Edits to a minibinder against PTS system transporter subunit IIA

The target was PTS system transporter subunit IIA, with the sequence: MTIEEHIIDEELVEVAMQIILRAGEARTEIKHALNDLEKFDYRNADLKLAKAKGFMTEAHRAQTKIIQGEAGGEKRAHSLLFAHAQDTLMTIFSELNITMSLVGNSKVYRI

The starting minibinder had the sequence: SVREAIKMLSIFMVQNMRKMVAKGKLDGDEVAVLLNNVGDLSGHPEQMEKYAQQSKAAKNDDEIDAVLARAEAWLKAQ

All structures and effects on binding described here were computed, and are plausible predictions rather than measurements.

1. F12L and L34H in the binder were expected to lower affinity sharply, and the starting sequence remained the working design. Phe12, on the binder's first helix, had lain against target Val13, Ala77, His78 and Leu81, while Leu34, on the second, had covered target Met17, Ile20 and Leu21. The variant could not be placed reliably on the target. Shrinking one side chain and making the other polar may have undermined hydrophobic packing, but the two effects were not separated.

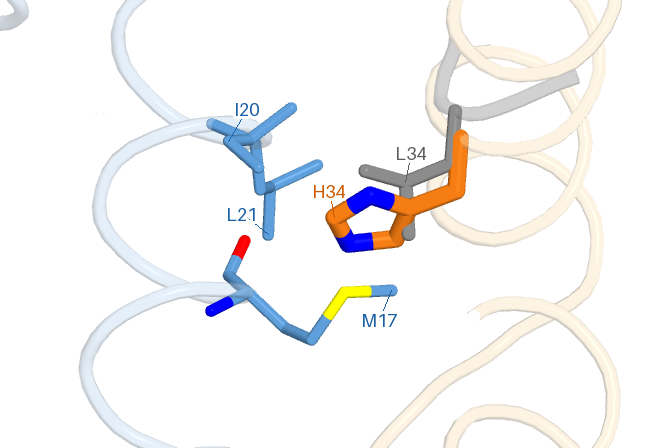
L34H beside target Met17, Ile20 and Leu21, with the old side chain in gray, the new one in orange and the target's residues in blue. Throughout, dashed lines are the polar contacts of just the one model drawn; the text counts only contacts that most of the models share.

2. With N16Q and V33T, predicted binding improved, and both edits entered the working design. Binder Gln16 met target Val13 and Met17, as asparagine had, and binder Thr33 took over valine's place against target Leu21 and Gly24. Glutamine adds a methylene group, and threonine brings a hydroxyl to a valine-like shape. With the partners unchanged, the contacts did not reveal which edit helped.

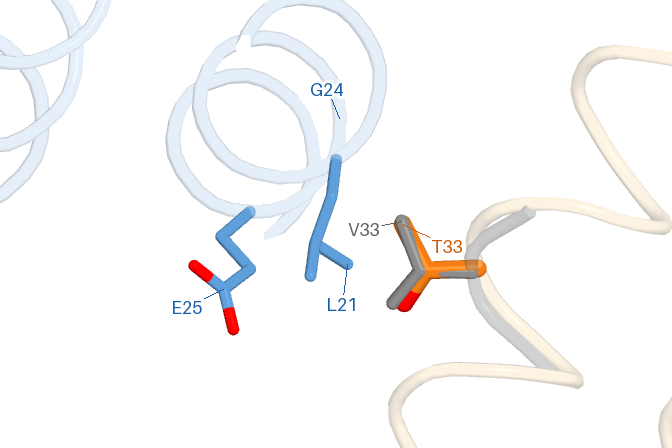
V33T beside target Leu21, Gly24 and Glu25.

3. Under A5S, K25H and D40F, modelled binding suffered, and the edits were dropped. Binder Ser5 gained a hydrogen bond to target Arg76. In the binder's loop, His25 replaced a salt bridge to target Glu14 with a hydrogen bond and packing. Binder Phe40 found no lasting partner where aspartate had paired with target Arg27, and binder Lys23 lost its bridge to target Glu10. The lost charge pairs probably outweighed the new hydrogen bonds.

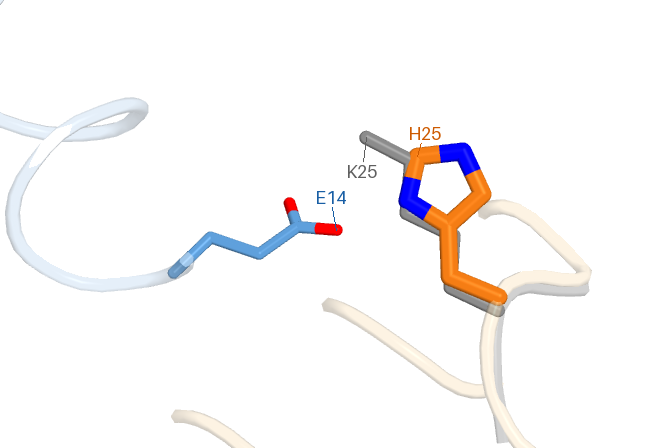
K25H beside target Glu14.

4. Incorporating T33Y was predicted to reduce affinity, so threonine stayed. On the binder's second helix, tyrosine kept the contacts with target Leu21 and Gly24 and also reached Glu25. A glycine lets a neighbouring helix approach closely, so the site opposite it may have suited a compact side chain better than an aromatic ring.

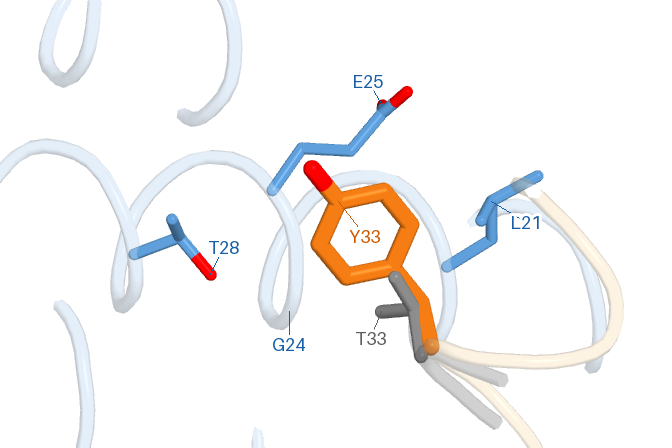
T33Y beside target Leu21, Gly24, Glu25 and Thr28.

5. When L34F was assessed, the binder fell far short of the working design in predicted binding, and leucine was retained. Phenylalanine touched the same target residues, Met17, Ile20 and Leu21. Because this edit stood alone and preserved hydrophobic character, the likely difficulty was size or shape: a broad, rigid ring may fit poorly among side chains that accommodate leucine.

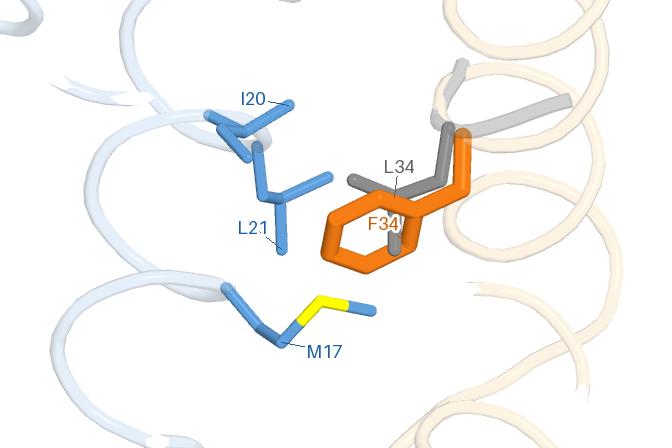
L34F beside target Met17, Ile20 and Leu21.

6. In the variant carrying E30Q, T33V and A77S, computed affinity increased, and this became the working design. Binder Gln30 still rested on target Leu21 but no longer put a negative charge near target Glu25. The restored binder Val33 met target Leu21 and Gly24, while Ser77, on the binder's fourth helix, had no stable target contact. Binder Met8 also parted from target Arg76. Relief of repulsion was a possible contributor, although no edit could be credited individually.

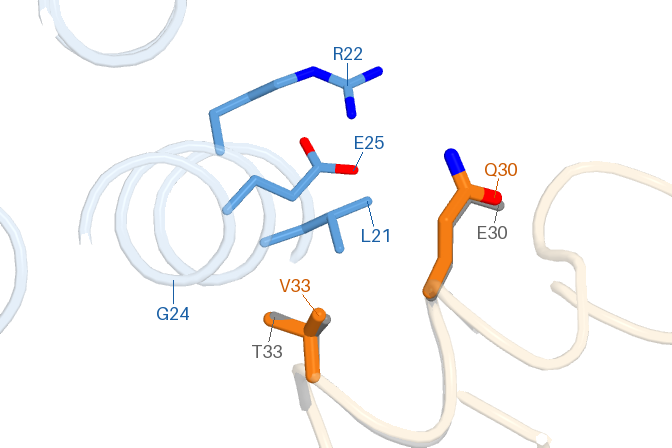
T33V and E30Q beside target Leu21, Arg22, Gly24 and Glu25.

7. M8K in the binder was expected to raise affinity, and it was carried forward. Neither the outgoing methionine nor the lysine held a steady target contact from this first-helix position, and binder Phe12 lost its contact with target Ala77. Lysine generally suits a solvent-exposed site better than methionine does, but the contacts did not explain the gain.

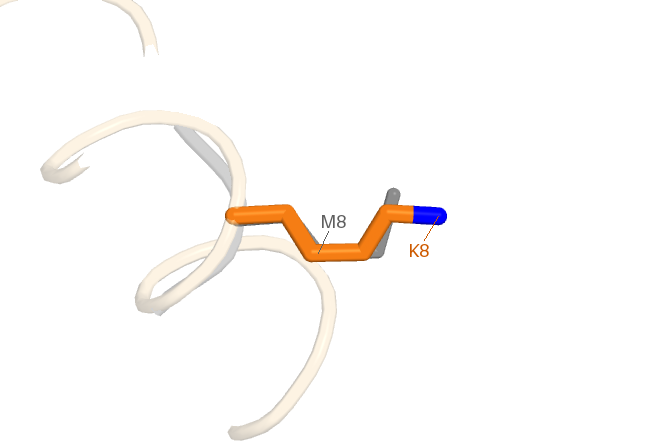
M8K on the binder, with no target residue close enough to be drawn.

8. For A5E, Q16T and Q30E, the prediction was essentially unchanged binding, and the working design stood. Binder Glu5 only grazed target Leu80, as alanine had, and binder Thr16 stayed against target Val13 and Met17. Binder Glu30 kept its contact with target Leu21 and formed a salt bridge to Arg22, but also lay near the target's Glu25, so attraction and repulsion may have cancelled. Binder Met20 lost touch with target Gln18.

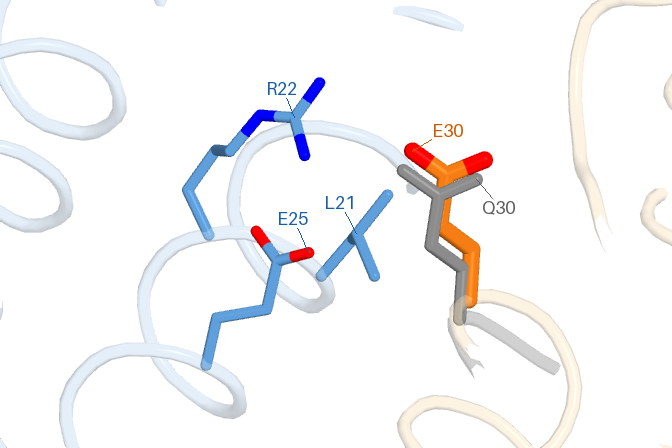
Q30E beside target Leu21, Arg22 and Glu25.

9. With L9Y and Q16L, modelled binding suffered badly, and neither edit was kept. Binder Tyr9 retained leucine's contacts with target Leu80, Leu81 and His84 and added a hydrogen bond to the Leu80 backbone. Binder Leu16 still met target Val13 and Met17. Along the same helix, however, binder Phe12, Met13 and Met20 lost target Val13, Leu81 and Gln18, respectively. The larger ring may have displaced the helix, though a contribution from Q16L could not be excluded.

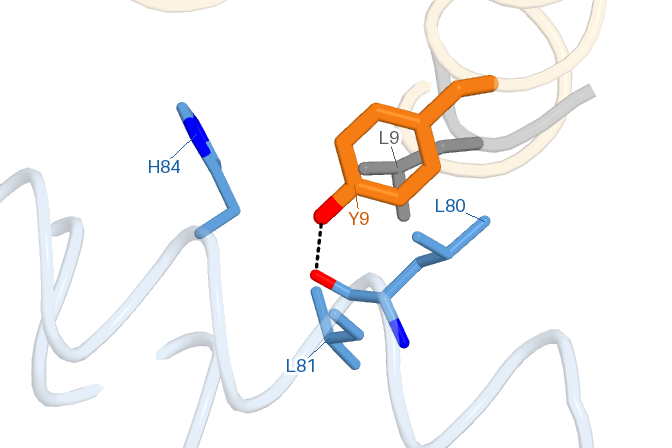
L9Y beside target Leu80, Leu81 and His84.

10. Incorporating Q16M was predicted to make little difference to affinity, and glutamine remained. Binder Met16 lay against target Val13 and Met17 and additionally touched Glu14. Neither the wider contact nor the loss of the amide changed the result, which suggested that this position did not depend on glutamine's polar tip.

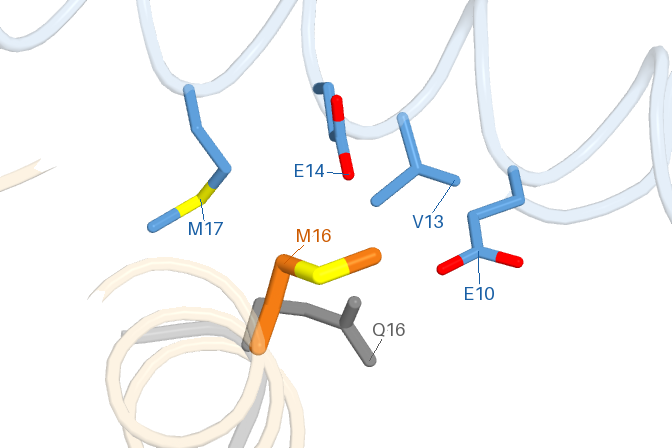
Q16M beside target Glu10, Val13, Glu14 and Met17.

11. Assessed with Q30K, L34R and L41K, the binder was predicted to perform far below the working design, and the variant was discarded. No dependable bound arrangement emerged. Previously, binder Gln30 had touched target Leu21, binder Leu34 had covered target Met17, Ile20 and Leu21, and binder Leu41 had leaned on target His84. Burying charge in place of the leucines would plausibly be costly, since charged groups must shed water to enter a nonpolar interface.

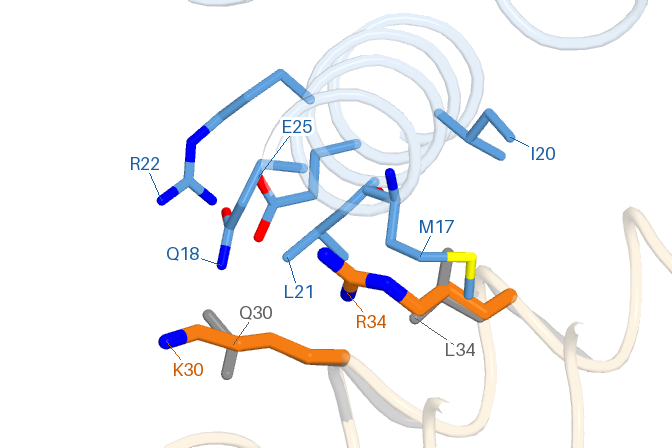
L34R and Q30K, laid onto the earlier design's pose, beside target Met17, Gln18, Ile20, Leu21, Arg22 and Glu25.

12. With Q30K alone on the binder, computed affinity roughly matched that of the working design, which was retained. Binder Lys30 rested on target Leu21, paired with Glu25 and sat near the like charge of Arg22. This mirrored glutamate's situation, with either charge finding both an attractive and a repulsive neighbour. It also pointed to L34R, L41K or both as the likely source of the loss in variant 11.

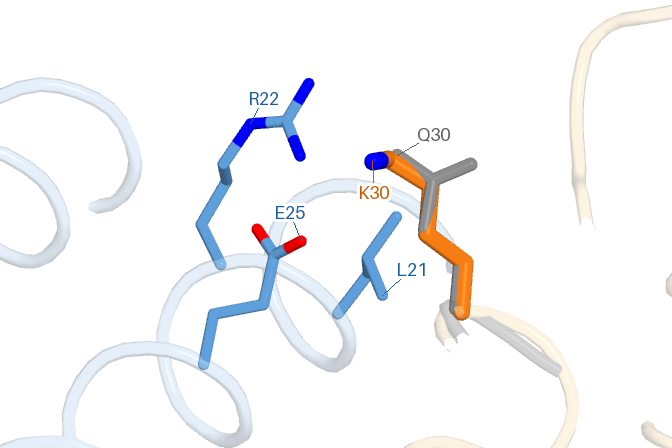
Q30K beside target Leu21, Arg22 and Glu25.

13. L9R and L34V in the binder were expected to lower affinity greatly, and both were rejected. Binder Arg9 touched target Leu80 and hydrogen-bonded to its backbone but gave up Leu81 and His84. The shorter binder Val34 reached only target Leu21, leaving Met17 and Ile20. Binder Phe12 and Met20 also lost target His78 and Glu14, respectively. Packing had thinned along both helices, and the new hydrogen bond apparently could not compensate.

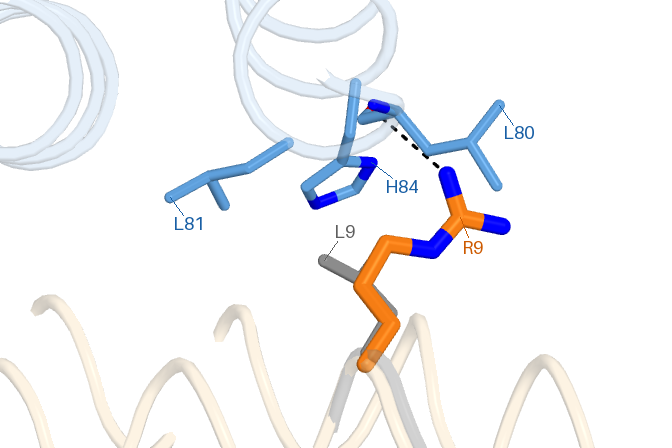
L9R beside target Leu80, Leu81 and His84.

14. For S55A, predicted binding was about the same, and the edit was not adopted. The position lay on the binder's third helix, where neither serine nor alanine engaged the target steadily. Removing a hydroxyl there seemingly mattered little to recognition.

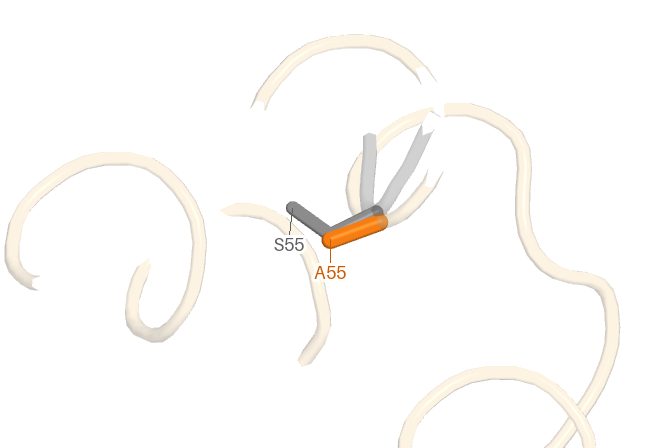
S55A on the binder, with no target residue close enough to be drawn.

15. When K8M, Q16T and S55A were combined, modelled binding suffered heavily, leaving the working design in place. Binder Met8 regained target Arg76, and binder Phe12 regained target Ala77. Binder Thr16 kept target Val13 and Met17, while binder Ala55 remained without a partner. Reversal of the favorable M8K edit was the natural suspect, but the edits may have acted together, and the contacts did not account for so large a loss.

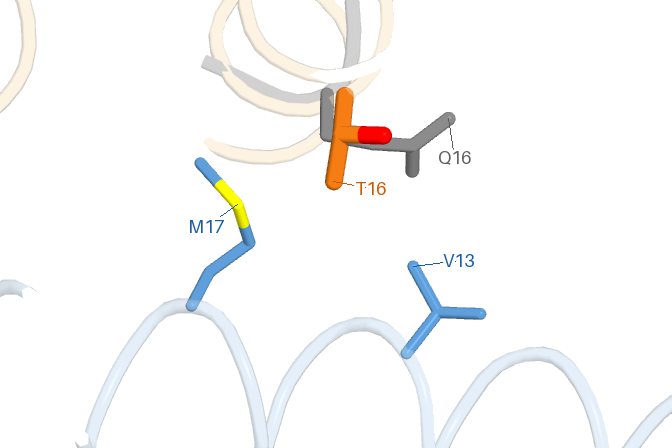
Q16T beside target Val13 and Met17.

16. Incorporating Q16T by itself was not expected to alter affinity appreciably, and the working design kept glutamine. The smaller, branched binder Thr16 preserved the contacts with target Val13 and Met17. Since Q16T and S55A were each tolerated alone, the loss in variant 15 probably arose from K8M or from its combination with them.

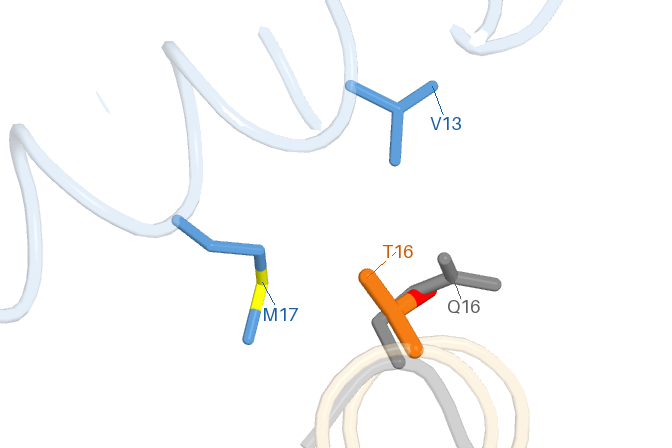
Q16T beside target Val13 and Met17.

17. Assessed with M20Y and L34I, the binder was predicted to perform much like the working design, and neither edit was taken up. Binder Tyr20 held target Glu14 and Met17 but lost Gln18, while binder Ile34 held target Met17 and Leu21 but lost Ile20. A salt bridge appeared between binder Lys19 and target Glu10 and may have offset those losses. Isoleucine's similarity to leucine in size and hydrophobicity may also explain why it was tolerated in this pairing.

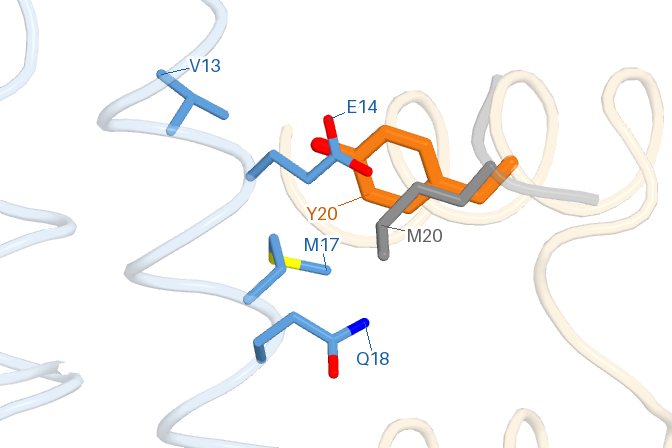
M20Y beside target Val13, Glu14, Met17 and Gln18.

The best design overall was variant 7, which differed from the start by M8K, N16Q, E30Q and A77S. It was predicted to bind far better than the starting design, through a confidently modelled interface, and had the sequence: SVREAIKKLSIFMVQQMRKMVAKGKLDGDQVAVLLNNVGDLSGHPEQMEKYAQQSKAAKNDDEIDAVLARAEAWLKSQ

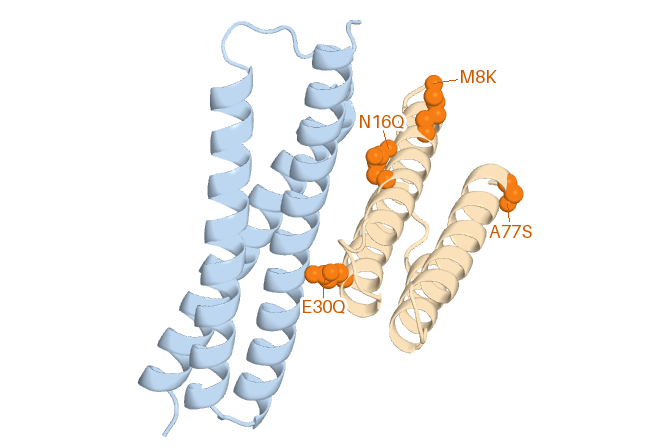
The whole final complex, with the target in pale blue, the binder in pale orange and the side chains that differ from the start as orange spheres.

For this target, the predictions favored a hydrophobic face spread across two binder helices. On the first, Leu9, Phe12 and Met13 together covered target Val13, Met17, Ile20, His78, Leu80, Leu81 and His84, while binder Met17 and Met20 also closed around the target's Met17. On the second, position 34 called for a leucine-sized aliphatic side chain against target Met17, Ile20 and Leu21, and position 33 for a compact one, such as valine or threonine, opposite target Gly24. Binder Leu41 extended this face to target His84.

Around that core, the favored design kept salt bridges from binder Lys25 to target Glu14 and from binder Asp40 to target Arg27, with hydrogen bonds from binder Asn37 to target His84 and Thr88, although none was tested in isolation. Binder position 16 accepted glutamine, methionine or threonine, position 30 accepted glutamine or either charge, and position 8 did better with lysine than with methionine. The predictions argued against aromatic bulk at binder positions 33 and 34. On the less direct evidence of combined edits, they also argued against a bulky or charged residue at 9, a polar, charged or shorter one at 34, and giving up the flanking salt bridges.